The target was an AsnC/Lrp family transcriptional regulator from Nitratireductor indicus, possibly a single domain of it.

Target sequence: MVFLFVQGEISDMSTRFDRLDIKILNVLQEEGRITNLDLAARVGLSSAPCLRRVRALEDSGVIRRYVALLEPQAVGLNLEFAVDIRLKTQTRDLTESFERRILRMPEIVECCLTAGEWDYALRVLVPSLEEYQTFQLDKLMTGNSEIAAMRSTIIMRKIKSTTRLPVEGA

Starting minibinder sequence: NDDDDDNRFLRMQLEQELRGDKVRLKLVVPRNDDDDDDDVTEEVYVPDIPDGDEEEFRRVVRELIAKMQAALDAFRS

All structures and changes in binding described here came from prediction, not measurement.

The first design carried L14Y+Q16R+E17S+R62Y. In the binder's first strand, L14 and Q16 had formed backbone hydrogen bonds with target S152 and M150. Q16 also bonded to target Q136, E17 formed a salt bridge with target R86, and R62, in the second helix, lay against target Q133. Computed binding went down sharply. No reliable complex was modelled, so the lost salt bridge and the bulkier strand residues were only possible causes.

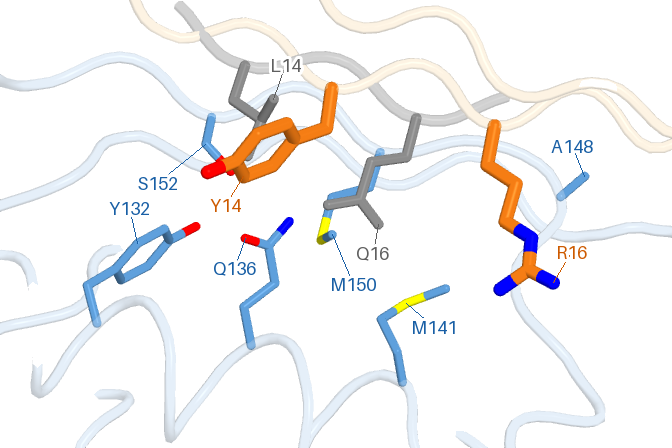
Q16R and L14Y near target Q136, M150 and S152, with old side chains gray, new ones orange and target residues blue. Here and below, any dashes link polar atoms that lie close in one sampled model; the text follows the consensus of the predictions, so the two can differ.

The next design combined E15M+Q16R, replacing the glutamate that rested on target R151 and the glutamine bonded to target Q136. It was a far poorer predicted binder. M15 touched target W118 and R151, while R16 kept the backbone bond to target M150 but met target M141 instead of Q136. Binder R58 lost its hydrogen bond to the backbone of target L137. A long, charged side chain beside M141 may have unsettled the neighboring helix, although Q16R was not tested alone.

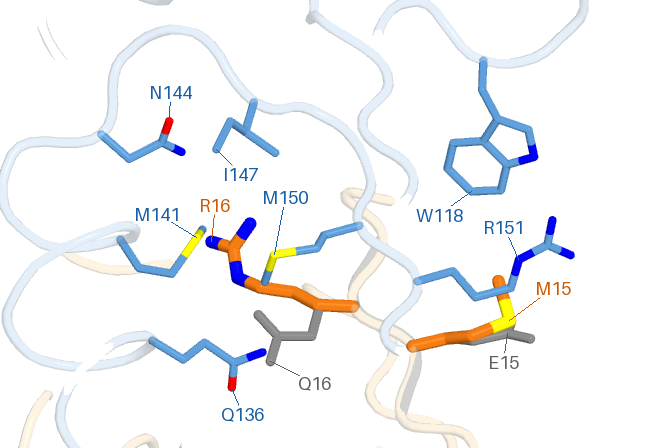
Q16R and E15M with target W118, Q136, M141, M150 and R151.

L14K+Q16Y+L18V+F75L changed three strand residues whose backbones paired with target S152, M150 and A148, along with a helix residue that touched target M156. The design ranked much worse than the parent sequence and could not be placed on the target with confidence. Burying a lysine or crowding the strand with a tyrosine could have been responsible, but the substitutions could not be separated.

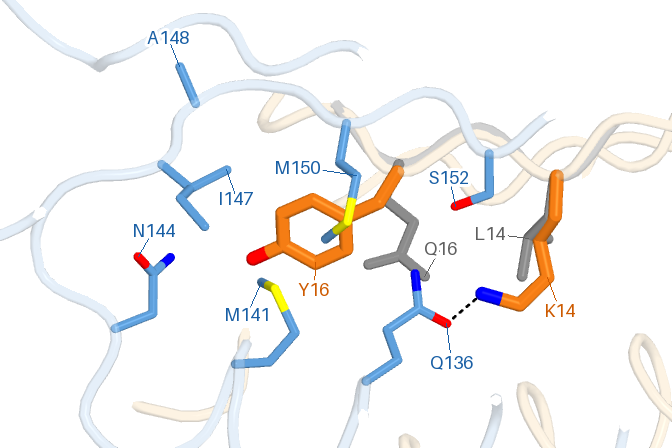
Q16Y and L14K with target Q136, M141, M150 and S152.

In D5N+E15F, binder D5 in the first helix had no stable target contact, and E15 lay against target R151. The pair was computed to be favorable, and this design became the parent sequence. N5 remained unengaged, while F15 covered R151, where an aromatic ring could offer nonpolar and cation–π contact. Binder F57 also gained target M141 and binder R62 gained target L137, although binder Q13 lost R151. E15F was the likelier contributor, but it was not isolated.

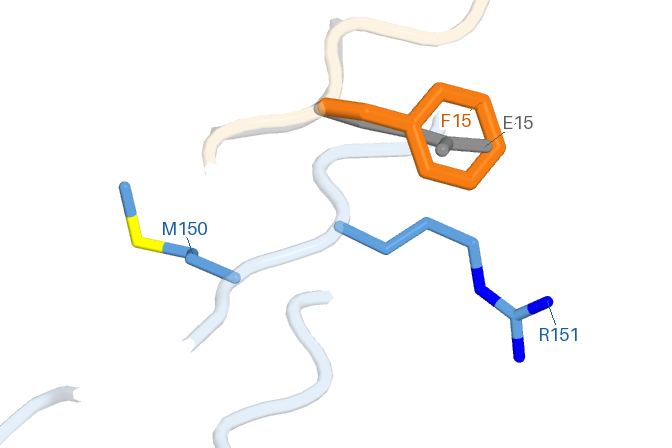
E15F beside target M150 and R151.

Q16P+K22L altered the binder residue paired with the backbone of target M150 and a second-strand lysine with no lasting target contact. This was predicted to be very harmful, and the modelled placement was unreliable. Proline lacks an amide hydrogen and restricts backbone geometry, so it probably disrupted the pairing between the strands.

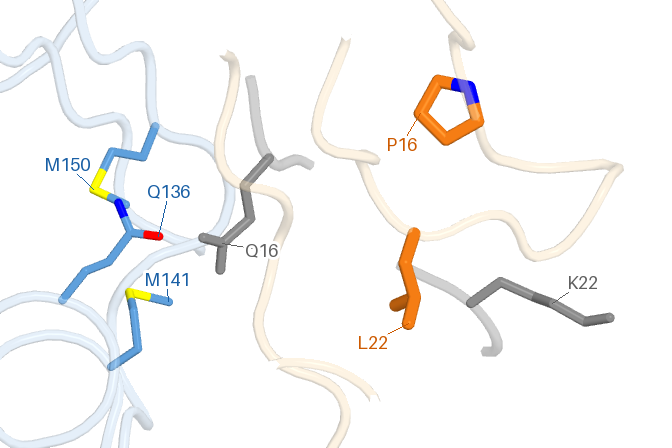
Q16P and K22L, with the variant laid onto the earlier design's pose, shown with target Q136, M141 and M150.

Both substitutions in I65L+M68F fell in the binder's second helix, where I65 touched target L129 and Q133, and M68 fitted against target F81, L129 and I154. The design ranked far worse. L65 lost L129, F68 lost F81, and the recently gained contacts of binder F57 and R62 disappeared. This nonpolar patch appeared to depend on shape, with a rigid ring perhaps unable to follow the path of a flexible methionine.

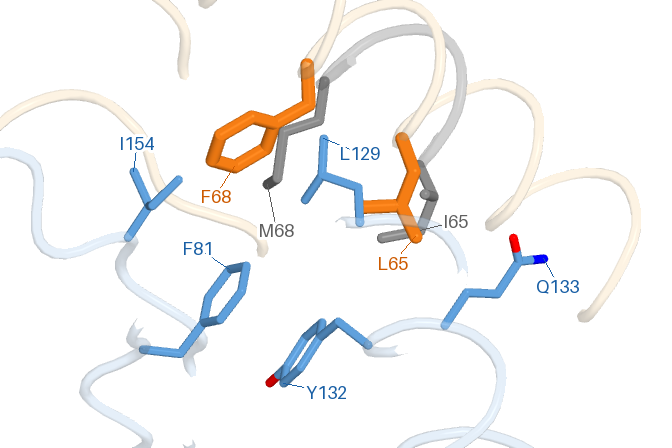
M68F and I65L with target F81, L129, Q133 and I154.

Q16H+P47V replaced the glutamine paired with target M150 and a binder loop proline with no steady target contact. The combination was predicted to be harmless but brought no gain, so the parent sequence was kept. H16 preserved the backbone bond and also leaned on M150, while V47 stayed unengaged. Position 16 thus seemed to accept another moderately sized polar residue if the strand pairing survived.

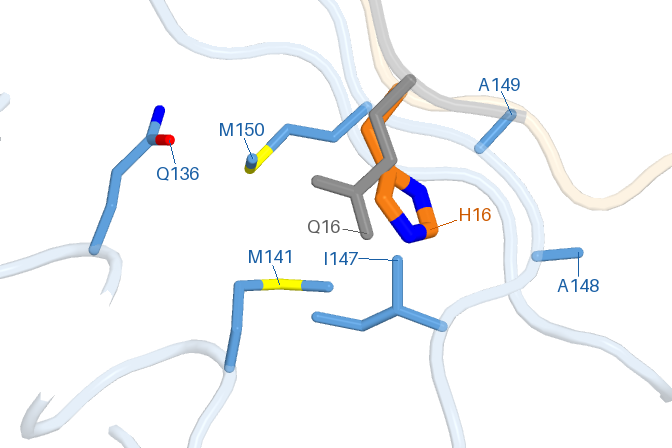
Q16H with target Q136, M141, A149 and M150.

The design Q16T+E17Q+Q69H+L72G changed both binding elements. Binder Q16 had paired with target M150, E17 had bridged to target R86, and Q69 and L72 had touched target L129 and M156, respectively. Computed binding fell steeply, and no dependable complex emerged. Plausible causes included neutralizing the partner of R86 and introducing a glycine, which removes nonpolar surface and tends to destabilize helices.

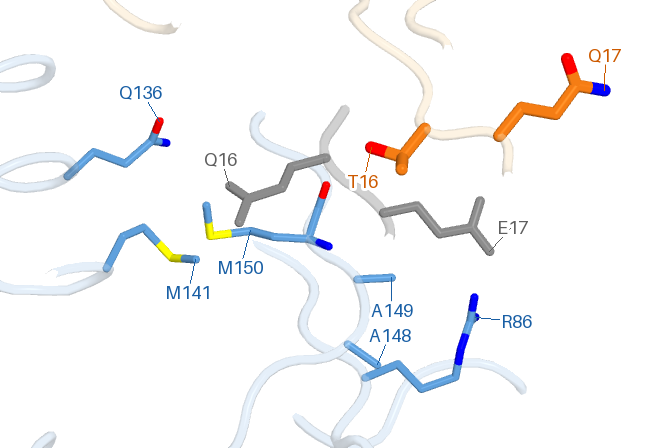
Q16T and E17Q, with the variant laid onto the earlier design's pose, near target R86, Q136, A149 and M150.

F15M+V61D+L72I+F75L replaced four nonpolar binder residues. F15 had covered target R151, V61 had touched target L137, and L72 and F75 had flanked target M156. The set was computed to be strongly unfavorable, with the binder's position left uncertain. An aspartate facing a leucine would be costly to bury, making V61D a reasonable suspect, though the other substitutions may have contributed.

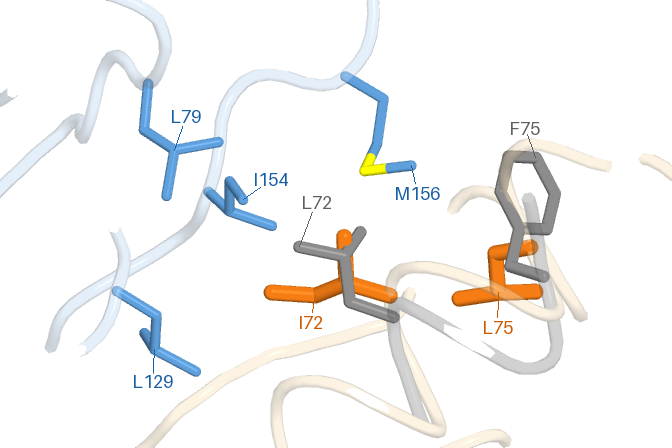
L72I and F75L with target L79, L129, I154 and M156.

Q16P+S77A again changed the partner of target M150, this time with the binder's terminal serine, which had no steady contact. The design was a much poorer predicted binder and had no trustworthy placement. The same result with two different peripheral substitutions pointed to the proline and its inability to donate a backbone hydrogen bond.

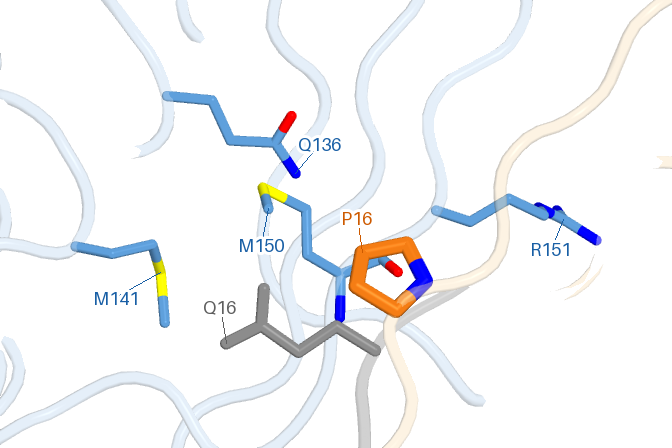
Q16P with target Q136, M141, M150 and R151.

In V61H+R76N, both in the second helix, the valine had rested on target L137 and the arginine had only grazed target L79. This design ranked worse. H61 still touched L137 and formed hydrogen bonds with target Q133 and Q136, while N76 made no stable contact. However, binder F57 lost target M141, R62 lost L137, and R58 lost its bond to the L137 backbone. The larger histidine may have gained its bonds at the expense of the helix's overall fit.

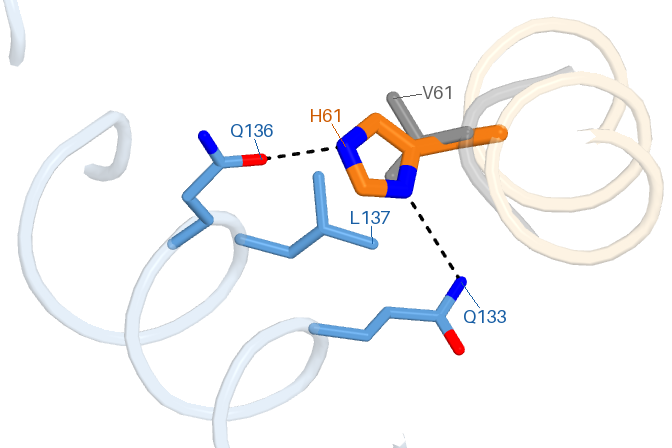
V61H with target Q133, Q136 and L137.

L10I+R62I changed a binder loop residue touching target M156 and the helix arginine lying across target Q133 and L137. Computed binding was essentially unchanged, and the parent sequence stayed. I10 no longer held M156, whereas I62 kept both contacts. This suggested that the L10 contact was dispensable and that position 62 did not need a positive charge.

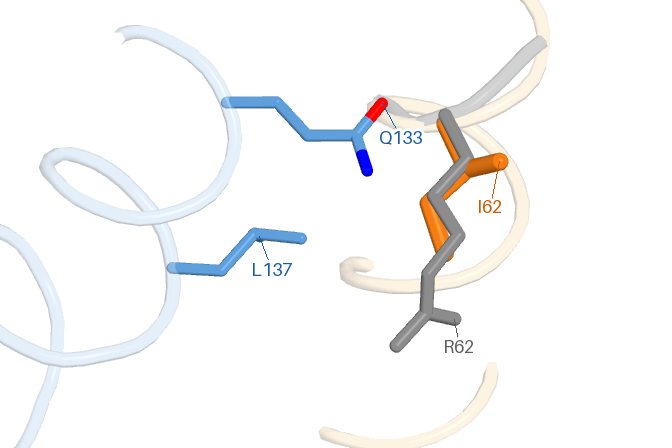
R62I against target Q133 and L137.

Q16S+F75V shortened the binder residues associated with target M150 and M156, respectively. The design ranked about level with the parent sequence and was not carried forward. S16 retained the backbone bond, and V75 only brushed M156. The main chain therefore seemed to supply the essential interaction at position 16, and the ring at 75 appeared to add little.

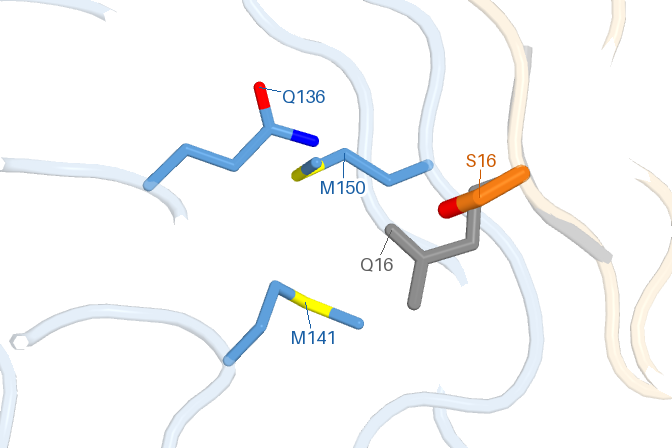
Q16S with target Q136, M141 and M150.

F15W+F57D replaced two binder phenylalanines, one on target R151 and the other against target L137 and M141. The pair was predicted to be severely harmful. W15 kept R151 and reached target W118, but D57 lost M141 and scarcely met L137. Binder R58 lost its bond to the L137 backbone, and R62 lost both its contacts. A short, charged residue on this nonpolar patch probably loosened the helix, obscuring any effect of the tryptophan.

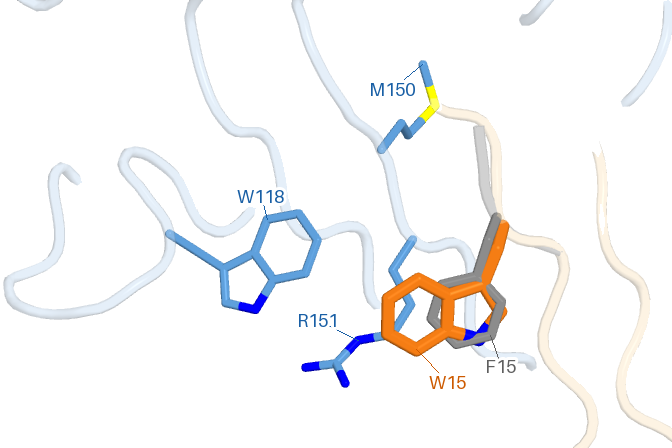
F15W with target W118, M150 and R151.

The design Q13E+L14Q+R62A+R76V altered strand residues bonded to target T153 and S152, the arginine on target Q133 and L137, and the arginine skimming target L79. It was computed to be roughly neutral and was not retained. E13 traded T153 for a salt bridge with target R151, and Q14 added hydrogen bonds to target Q136 and S152. Meanwhile, A62 kept only a faint contact with Q133, V76 had none, and binder M12 shifted from target I154 to T153. Gains and losses may have cancelled.

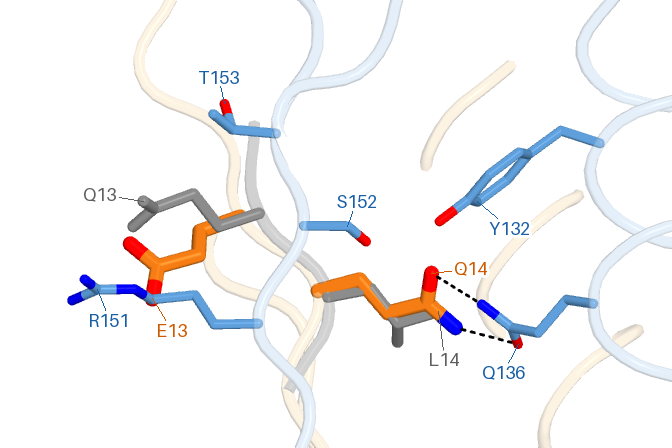
L14Q and Q13E with target Q136, R151, S152 and T153.

In D37P+E56A+F57Y+R76Y, binder D37 (in a loop) and E56 (in the second helix) had no stable contacts. F57 lay on target L137 and M141, and R76 was at the fringe of target L79. The design was a better predicted binder and became the parent sequence. Y57 kept both nonpolar contacts and added a hydrogen bond to target Q136, Y76 settled against target M156, and binder Q16 gained contact with target M150. P37 and A56 remained unengaged. The tyrosines offered the most direct explanation, although neither was tested alone.

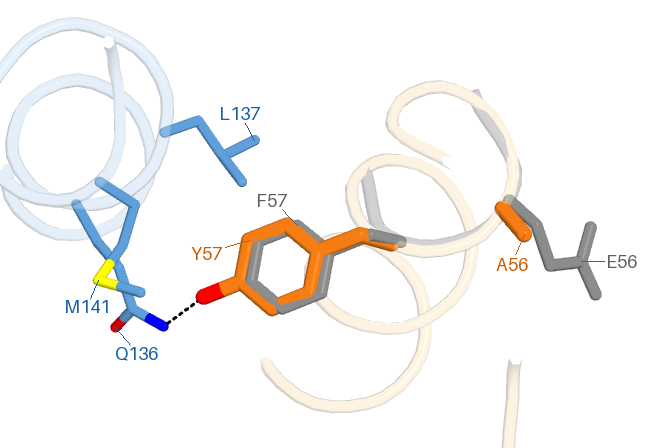
F57Y and E56A with target Q136, L137 and M141.

M12E+L72R replaced a strand methionine, which paired with and lay against target I154, and a helix leucine in light contact with target L79, L129 and M156. Computed binding dropped markedly, and no credible complex was obtained. Two charges were probably poorly accommodated at this nonpolar end of the site, and they may also have disturbed the binder's own fold.

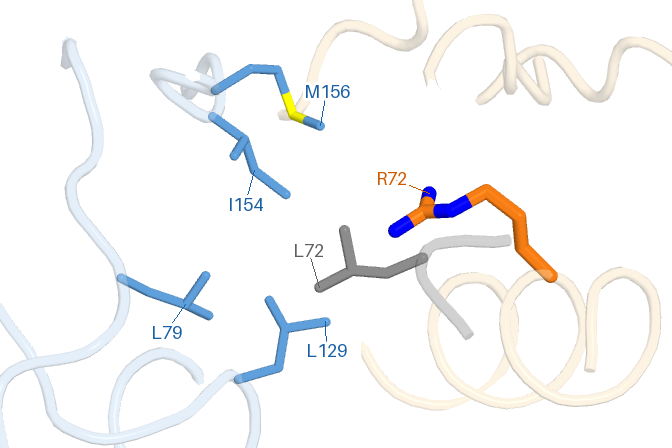
L72R, with the variant laid onto the earlier design's pose, near target L79, L129, I154 and M156.

The best design overall carried D5N+E15F+D37P+E56A+F57Y+R76Y. It ranked better than the starting sequence, and its interface was predicted with confidence.

Final sequence: NDDDNDNRFLRMQLFQELRGDKVRLKLVVPRNDDDDPDDVTEEVYVPDIPDGDEEAYRRVVRELIAKMQAALDAFYS

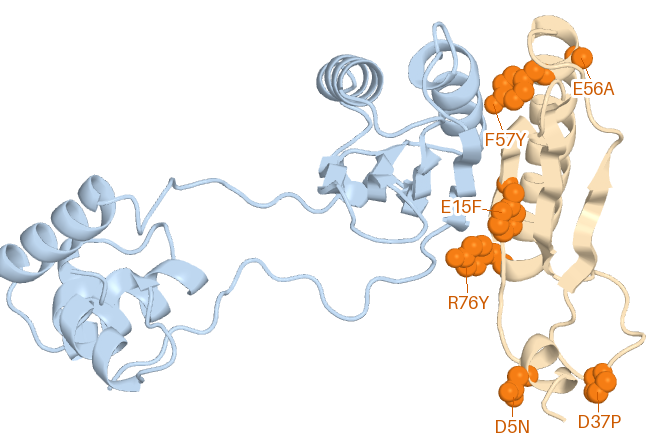
The final complex, with the target pale blue, the binder pale orange and side chains differing from the start as orange spheres.

The predictions favored a binder strand whose positions 12, 14, 16 and 18 paired through their backbones with target I154, S152, M150 and A148. The best design had a nonpolar residue at 12, phenylalanine at 15 over target R151, and glutamate at 17 facing target R86. Position 16 accepted glutamine, histidine or serine. Proline there was disfavored, as were the designs containing arginine, tyrosine or threonine, although other substitutions always accompanied them.

Along the second helix, the predictions favored an aromatic residue at 57 against target L137 and M141, with tyrosine also reaching target Q136. The best design retained R58 beside target L137 and D138, a small nonpolar residue at 61, and isoleucine and methionine at 65 and 68 on the patch around target L129. Tyrosine at 76 extended the contact with target M156, while binder positions 10, 62 and 75 tolerated some variation. Designs with charges at 12, 57, 61 or 72, or with extra bulk at 61 or 68, were all poorer predicted binders, even where they formed new hydrogen bonds.